# Editing a nanobody against an OmpR/PhoB-type domain

Target, an OmpR/PhoB-type domain-containing protein from Bacillota: MRNVFPEYKSDVILGNGELQLDPMSYNVFYKKREINLSPREFEVLYLLAQRPNWVIPKKNIYCSVWGSNYYDDQIPYKTVEHVVWKIRKKMGYDIIETLINVGYRLKKM

Starting nanobody (VHH): QVQLVESGGALVQPGGSLRLSCAASGFTSDIHVMRWYRQAPGKEREWVAGMSIRLNVISYEDSVKGRFTISRDDARNTVYLQMNSLKPEDTAVYYCNVEGGGTYWGQGTQVTVSS

A model of the two together, with the target as the first chain:
């Protein structure tokens, strides 16, 4: 099946166009390169990009992206850490900052 | 077995309304994007509207903005396209497209807008 790929209107553009996130296609452009993220990697990055430089706790990231409402001691924080590690592997260590014992934030561009 | 079933296509006069449905079943992975495309005879398939379910974002192609509304019923795994103020140029086969552990397409439903 062949389609003319339409241009979606991405709602997140940061750093004067350095980072662009399109939630309709799950496409990411960073420093003029297309970055191939998994759906969960995109969703975590997109969440952090809503308020750059604001820290989001790991629990809040997990619940927002995976939709879980179970007890705090049952939150699989390692799942969030692994996704952040994969984002950093693909986009560089400077994209997301860890605040120890607090959470993660998208660094200001 | 994954299935997408579109329904609601009909012959309607200009200015009329139709509501298309796309019922999704058999998915074992989370559905994260649901979209509507259309294809007129002799033309390429074009995107009409989309919903990023997990990010709660809705977007429309410019020519249908304000006339068409995409919505979803989570309980029934169904996405709708409400089409108002229909024009002859909206005549096409409308296809449902879903991303969820793969890319899936329905068989299409015919919409004809004719005076």
């Amino acid at each position: 099946m062949r389609n003319v790929f339409p241009e979606y209107k991405s709602d997140v553009i940061l750093g004067n166009g350095e980072l662009q996130l399109d939630p309709m296609s799950y496409n990411v452009f960073y420093k003029k390169r297309e970055i191939n993220l998994s759906p969960r990697e995109f969703e975590v990055l997109y969440l952090l990009a809503q308020r750059p430089n604001w820290v989001i706790p790991k629990k809040n990231i997990y619940c927002s992206v995976w939709g879980s409402n179970y007890y705090d001691d049952q939150i699989p924080y390692k799942t969030v850490e692994h996704v952040v590690w994969k984002i950093r592997k693909k986009m560089g260590y400077d994209i997301i900052e860890t605040l120890i014992n607090v959470g993660y934030r998208l660094k200001k561009m | 077995q994954v299935q997408l079933v579109e329904s609601g296509g009909a012959l309607v006069q200009p200015g009329g309304s139709l509501r298309l449905s796309c019922a999704a079943s058999g998915f074992t992975s989370d559905i994260h994007v649901m979209r509507w495309y259309r294809q007129a005879p002799g033309k390429e398939r074009e995107w009409v509207a989309g919903m990023s379910i997990r990010l709660n974002v809705i977007s429309y192609e410019d020519s249908v903005k304000g006339r068409f509304t995409i919505s979803r019923d989570d309980a029934r795994n169904t996405v709708y396209l409400q089409m108002n103020s229909l024009k002859p140029e909206d005549t096409a086969v409308y296809y449902c497209n879903v991303e969820g552990g793969g890319t899936y397409w329905g068989q299409g439903t015919q919409v004809t807008v004719s005076s």

The target site spans helical residues Pro39, Arg40, Phe42, Glu43, Tyr46, Val65 and Trp66, strand residue Tyr26, and loop residues Ser10, Pro23, Met24 and Ser25. Both chains are numbered sequentially, without an antibody numbering scheme.

All structures and binding effects here come from computation rather than measurement. Each step edits the binder and compares it with the baseline, the best design so far.

## 1. Positions 30 and 103

The edits are p.Asp30Glu in CDR1 and p.Thr103Asp in CDR3. The starting design has no reliable placement on the target, so neither old residue has known contacts.

Relative to the start, the pair makes the nanobody a better predicted binder, and it becomes the baseline. Glu30 forms a salt bridge with target Arg40, while Asp103 makes no lasting contact. Glutamate's extra reach may be what helps, though the edits are not separated.

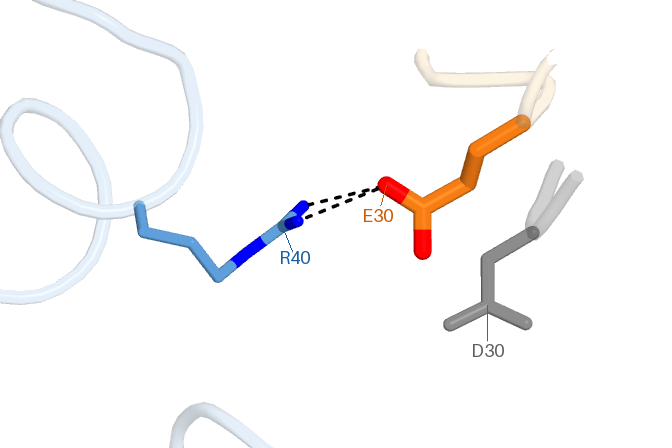
p.Asp30Glu beside target Arg40, with the old side chain gray, the new one orange and target residues blue. Each close-up shows one of several predicted models, with close polar atoms joined by dashes; the description keeps to bonds found in a majority of the models.

## 2. Positions 32 and 33

Next come p.His32Leu and p.Val33Leu in CDR1. His32 rests against target Tyr26 and Pro39, and Val33 against Met24 and Tyr26.

According to the prediction, the binder is far better at holding the target, so both edits carry forward. Leu32 keeps the same partners, and Leu33 adds target Ser25. Two leucines plausibly cover this largely nonpolar surface better than a polar ring and a short valine.

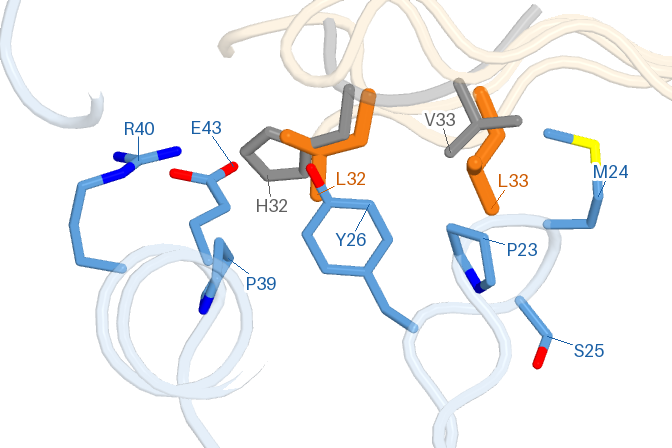
p.His32Leu and p.Val33Leu near target Met24, Ser25, Tyr26 and Pro39.

## 3. Positions 58 and 59

In CDR2, p.Ile58Thr replaces a residue touching target Phe5, and p.Ser59Tyr replaces one touching Met24.

If tested, this variant is expected to come out behind the baseline, which stays. The pose shifts, and Tyr59 still meets target Met24, but Thr58 has no consistent partner. Losing the hydrophobic contact with Phe5 may be the cost.

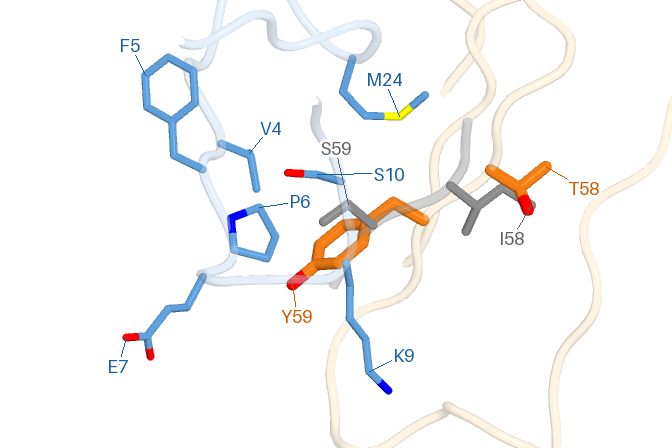
p.Ile58Thr and p.Ser59Tyr near target Phe5 and Met24.

## 4. Positions 30 and 33

This step pairs p.Glu30Asp with p.Leu33Pro. Glu30 bridges to target Arg40, and Leu33 lies across Met24, Ser25 and Tyr26.

The computed outcome against the baseline is strongly negative for binding, and the edits are dropped. No dependable pose emerges. Aspartate may fall short of the arginine, and proline could distort CDR1 while removing leucine's packing.

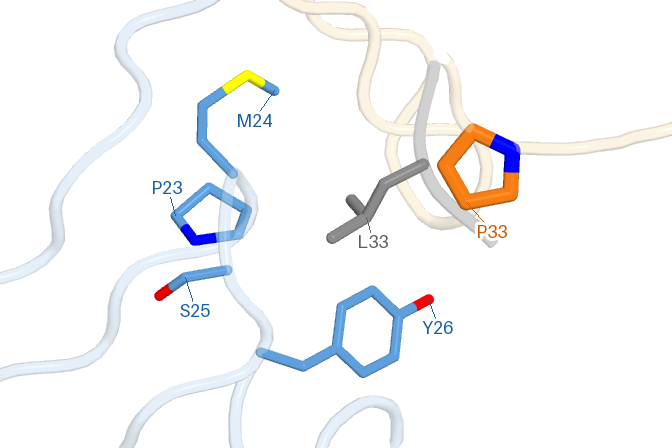
p.Leu33Pro overlaid on the baseline pose, near target Met24, Ser25 and Tyr26.

## 5. Positions 52 and 54

The CDR2 edits are p.Ser52His and p.Arg54Asn. Ser52 hydrogen-bonds to the backbone of target Pro23. Arg54 forms a salt bridge with target Glu43, bonds to the Val65 backbone, and lies against Arg40 despite their shared charge.

In the model, the pair appears to impair binding severely and is discarded. The binder cannot be placed reliably. Histidine may be too bulky so near the target backbone, and asparagine cannot supply a salt bridge.

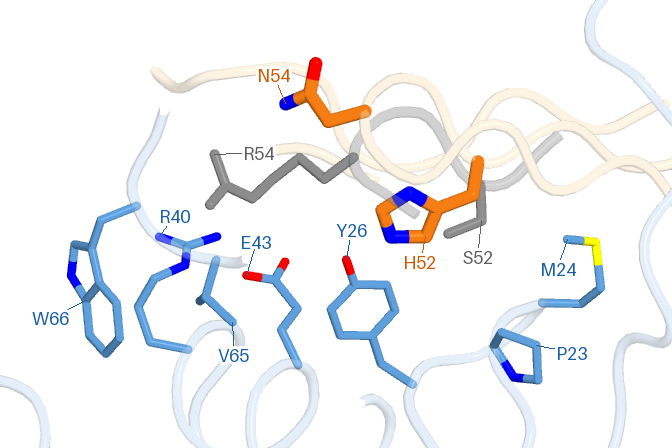
p.Ser52His and p.Arg54Asn overlaid on the baseline pose, near target Pro23, Arg40, Glu43 and Val65.

## 6. Positions 32 and 58

Here p.Leu32Thr joins p.Ile58Thr. Leu32 contacts target Tyr26 and Pro39, and Ile58 contacts Phe5.

This variant is predicted to show much weaker binding than the baseline, which stands. In a shifted pose, Thr32 only grazes target Tyr26, Pro39 and Arg40, and Thr58 only grazes Met24. Threonine is probably too small and polar to replace the lost packing.

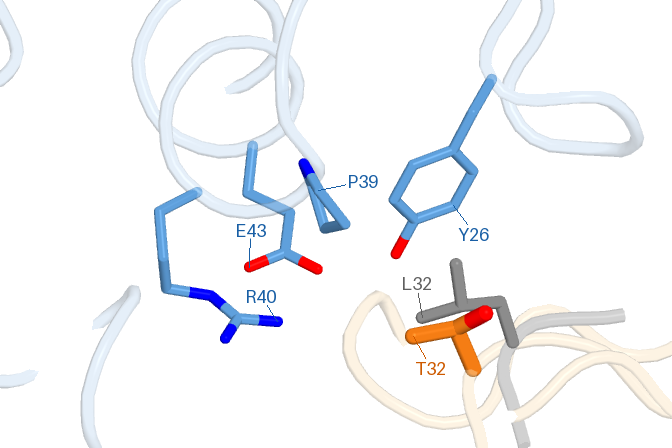
p.Leu32Thr near target Tyr26, Pro39 and Arg40.

## 7. Positions 54 and 55

Now p.Arg54Asn accompanies p.Leu55Ile. Arg54 engages target Arg40, Glu43 and Val65, while Leu55 nestles among Pro23, Tyr26, Phe42, Glu43 and Tyr46.

Relative to the baseline, the result is a poorer predicted binder and is not kept. Asn54 hydrogen-bonds to target Glu43 and the Val65 backbone, but the salt bridge is gone. Ile55 misses Tyr26 and Phe42, perhaps because it branches closer to the backbone. Binder Val57 gains target Tyr46, while binder Ser52 loses its bond to Pro23.

Since Asn54 permits a pose here, His52 probably contributes to the larger loss in step 5.

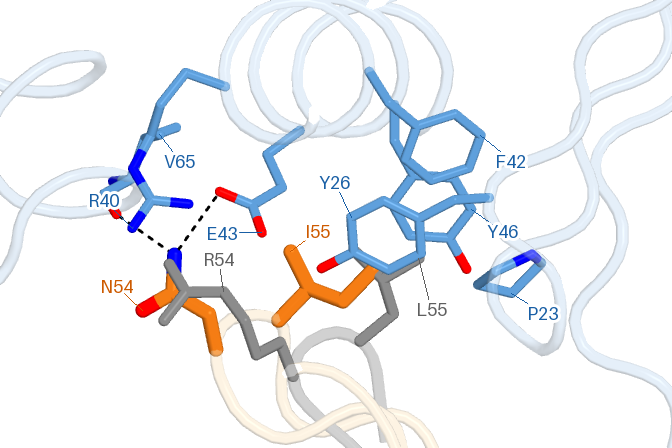
p.Arg54Asn and p.Leu55Ile among target Pro23, Tyr26, Phe42, Glu43, Tyr46 and Val65.

## 8. Positions 32 and 54

The edits are p.Leu32Thr, at the contact with target Tyr26 and Pro39, and p.Arg54Lys, at the contact with Arg40, Glu43 and Val65.

The prediction has this binder much worse at holding the target, so the baseline remains. Its placement is uncertain. Lysine keeps the charge but lacks arginine's broad hydrogen-bonding group. Thr32 also features in the large loss at step 6, so lysine's share is unclear.

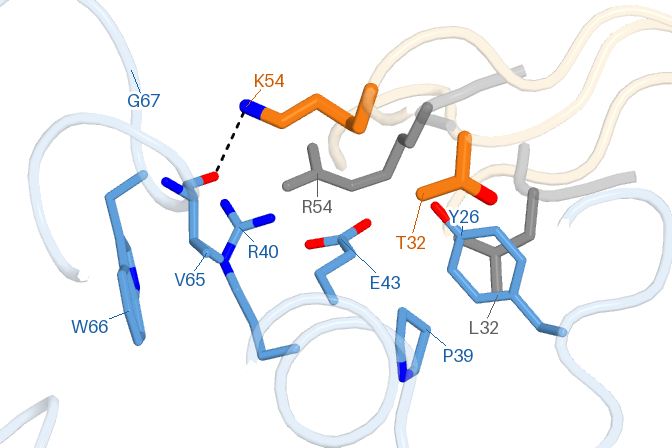
p.Leu32Thr and p.Arg54Lys near target Tyr26, Pro39, Arg40, Glu43 and Val65.

## 9. Positions 32 and 33

With p.Leu32Met and p.Leu33Asp, both leucines flanking target Tyr26 change. Leu32 also touches Pro39, and Leu33 touches Met24 and Ser25.

If tested, the pair should land far behind the baseline by this prediction, and it is set aside. There is no credible pose. Burying aspartate's charge against Met24 and Tyr26 looks costlier than the conservative methionine swap, though neither is tried alone.

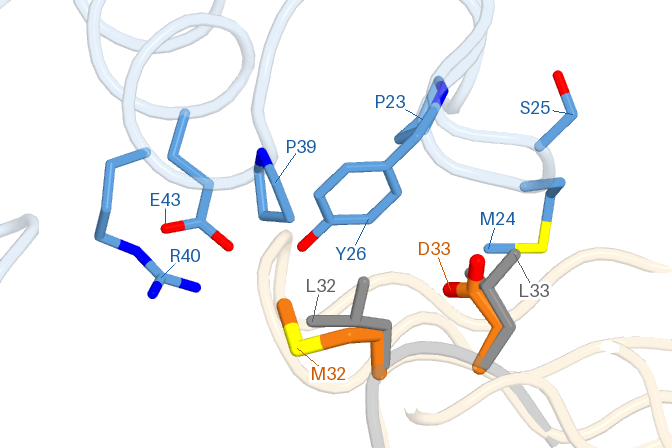
p.Leu32Met and p.Leu33Asp overlaid on the baseline pose, near target Met24, Tyr26 and Pro39.

## 10. Positions 32 and 56

This step combines p.Leu32Glu with p.Asn56Gly in CDR2. Leu32 covers target Tyr26 and Pro39, while Asn56 only brushes Phe5, Pro6 and Tyr8.

Computed against the baseline, the outcome is sharply negative for binding, and neither edit is retained. The model finds no trustworthy placement. A carboxylate likely suits those target rings poorly, and glycine may loosen CDR2.

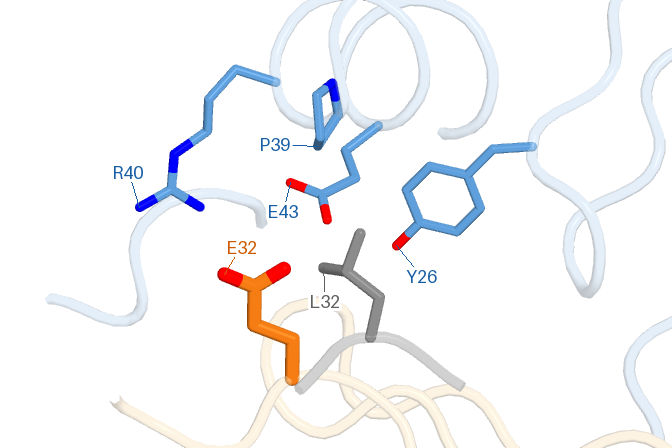
p.Leu32Glu near target Tyr26, Pro39, Arg40 and Glu43.

## 11. Positions 54 and 57

CDR2 receives p.Arg54Tyr and p.Val57Tyr. Arg54 holds the salt bridge to target Glu43, and Val57 sits against Tyr8, Ser10, Pro23 and Met24.

The pair appears to impair predicted binding greatly, leaving the baseline in place. The binder adopts a different pose, with Tyr54 against target Pro6, Leu47 and Gln50. Tyr57 hydrogen-bonds to Glu43 and touches Val65. Presumably the original arrangement cannot absorb both the added bulk and the lost charge.

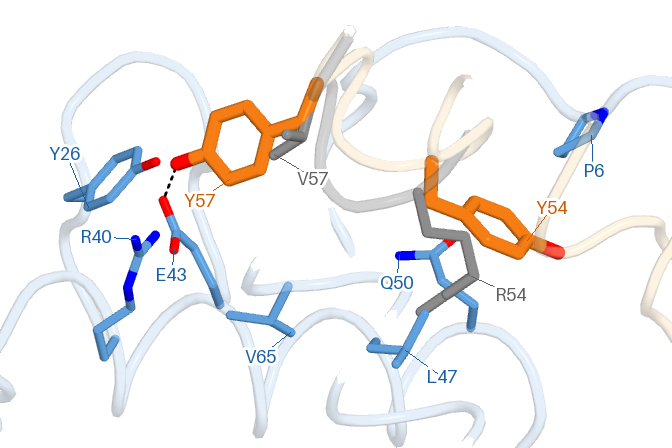
p.Arg54Tyr and p.Val57Tyr near target Pro6, Glu43, Leu47, Gln50 and Val65, with the old binder overlaid on the new pose.

## 12. Positions 33 and 59

The edits are p.Leu33Ile and p.Ser59Arg. Leu33 contacts target Met24, Ser25 and Tyr26, and Ser59 contacts Met24.

The variant is expected to bind about on par with the baseline, which is kept. The pose shifts, but Ile33 retains leucine's partners. Arg59 still touches target Met24 and adds a salt bridge to Asp11, while binder Val57 gains Tyr46. These contacts do not explain the lack of improvement.

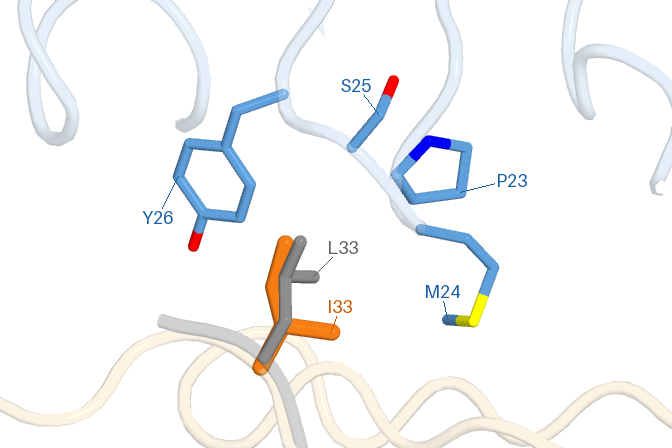
p.Leu33Ile near target Met24, Ser25 and Tyr26, with the old binder overlaid on the new pose.

## 13. Positions 30 and 55

Here p.Glu30Gly replaces the salt-bridge partner of target Arg40. Alongside it, p.Leu55Phe changes the residue enclosed by target Pro23, Tyr26, Phe42, Glu43 and Tyr46.

Relative to the baseline, this is a far poorer predicted binder and is dropped. Gly30 makes no stable contact, and in a shifted pose Phe55 meets target Tyr8, Glu43, Tyr46, Leu47 and Ser64. Binder Ser52 loses its bond to Pro23, and binder Arg54 loses both its Arg40 contact and its Glu43 salt bridge. The ring may be too large for leucine's pocket, compounding the loss at position 30.

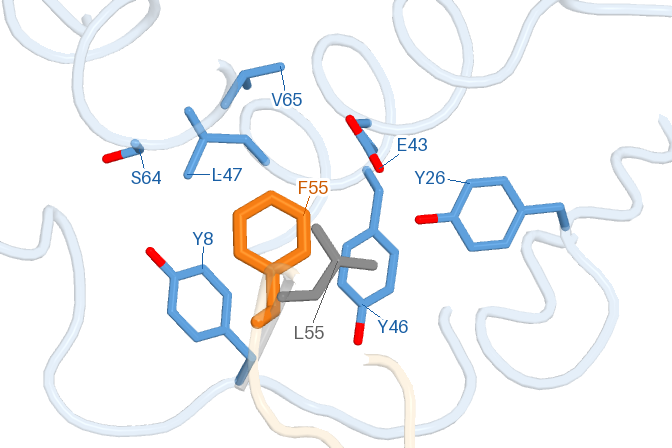
p.Leu55Phe among target Tyr8, Glu43, Tyr46, Leu47 and Ser64.

## 14. Positions 51 and 99

This step pairs p.Met51Ile in CDR2 with p.Glu99Arg in CDR3. Met51 touches target Phe5, and Glu99 has no regular partner.

According to the prediction, the binder is better at holding the target, and it becomes the baseline. Arg99 hydrogen-bonds to the backbone of target Ser25, Ile51 just skims Met24, and binder Ser52 now also packs against Pro23. Arginine's reach and hydrogen-bond donors offer a likely explanation, though Ile51 may help seat CDR2.

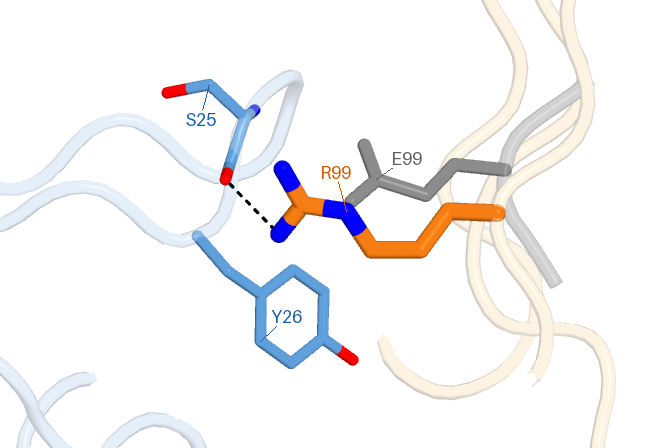
p.Glu99Arg near target Ser25 and Tyr26.

## 15. Positions 33 and 50

Now p.Leu33Ile comes with p.Gly50Asp in CDR2. Leu33 lies on target Met24, Ser25 and Tyr26, and Gly50 is in marginal contact with Met24.

If tested, this variant is expected to finish well behind the baseline, so it is discarded. No reliable pose remains. Ile33 is tolerated in step 12, on the previous baseline, which points to Asp50. It probably forces a charge into a tight, nonpolar space.

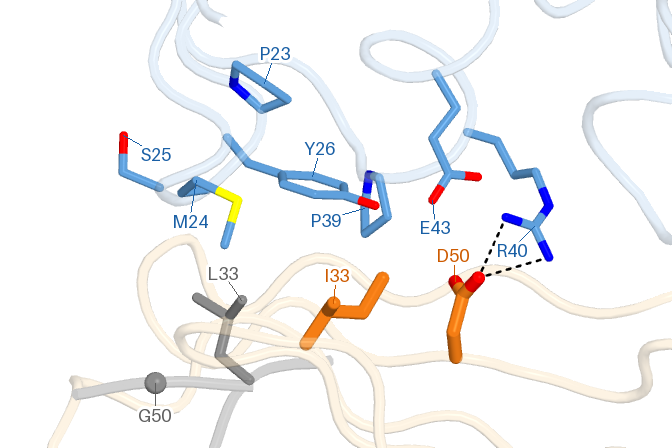
p.Leu33Ile and p.Gly50Asp near target Pro23, Met24, Ser25 and Tyr26.

## 16. Positions 32 and 55

The edits are p.Leu32Phe and p.Leu55Lys. Leu32 touches target Tyr26 and Pro39, and Leu55 occupies the pocket lined by Pro23, Tyr26, Phe42, Glu43 and Tyr46.

Against the baseline, the computed outcome is heavily negative for binding, and both edits are dropped. The model cannot settle on a placement. Even with Glu43 nearby, lysine likely pays to enter a mostly hydrophobic pocket, and Phe32 may fit poorly too.

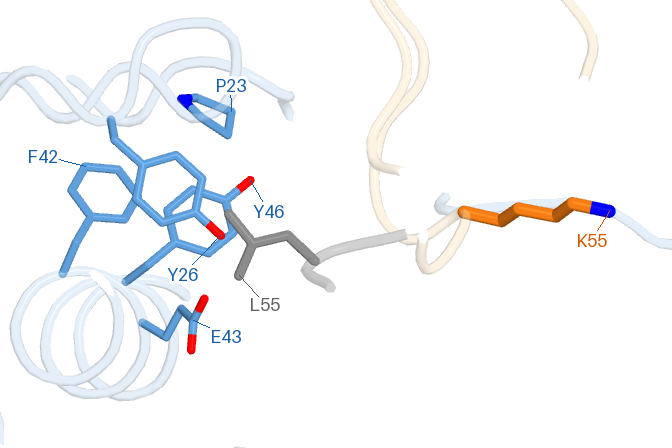
p.Leu55Lys overlaid on the baseline pose, among target Pro23, Tyr26, Phe42, Glu43 and Tyr46.

## 17. Positions 50 and 52

CDR2 takes p.Gly50Leu and p.Ser52Thr. Gly50 lightly touches target Met24, while Ser52 rests against Pro23 and bonds to its backbone.

The pair appears to impair modelled binding badly, and the baseline holds. Its pose is unresolved. Both edits add bulk beside the target loop, so crowding is a plausible cause, consistent with steps 5 and 15.

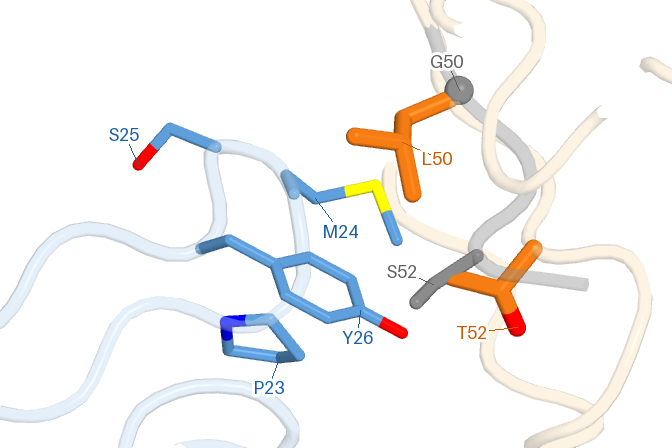
p.Gly50Leu and p.Ser52Thr overlaid on the baseline pose, near target Pro23 and Met24.

## What this target wants

The best design comes from step 14 and carries p.Asp30Glu, p.His32Leu, p.Val33Leu, p.Met51Ile, p.Glu99Arg and p.Thr103Asp. It has a confidently modelled interface and far better predicted binding than the start.

Final sequence: QVQLVESGGALVQPGGSLRLSCAASGFTSEILLMRWYRQAPGKEREWVAGISIRLNVISYEDSVKGRFTISRDDARNTVYLQMNSLKPEDTAVYYCNVRGGGDYWGQGTQVTVSS

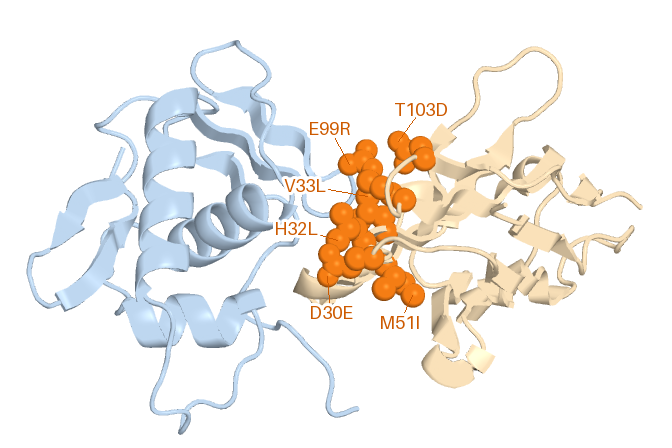
The final complex, with the target pale blue, the binder pale orange and side chains that differ from the start as orange spheres.

The predictions favor medium-sized aliphatic side chains around target Tyr26. Binder Leu32 reaches toward Pro39, Leu33 covers Met24 and Ser25, and Leu55 fills the pocket beside Phe42 and Tyr46. Isoleucine also seems acceptable at position 33.

They also favor long charged side chains for the polar contacts: binder Glu30 for target Arg40, Arg54 for Glu43 and the Val65 backbone, and Arg99 for the Ser25 backbone.

Near target Pro23 and Met24, small binder residues fare best at Gly50, Ser52 and Val57. Target Met24 also receives packing from binder Trp47 and Ser59, and a backbone hydrogen bond from binder Arg35.

The predictions argue against charges at binder positions 32, 33, 50 and 55, added bulk at 50, 52, 55 and 57, proline at 33, threonine at 32 or 58, and giving up the salt bridges from 30 and 54. Because every edit comes paired with another, these preferences remain inferences.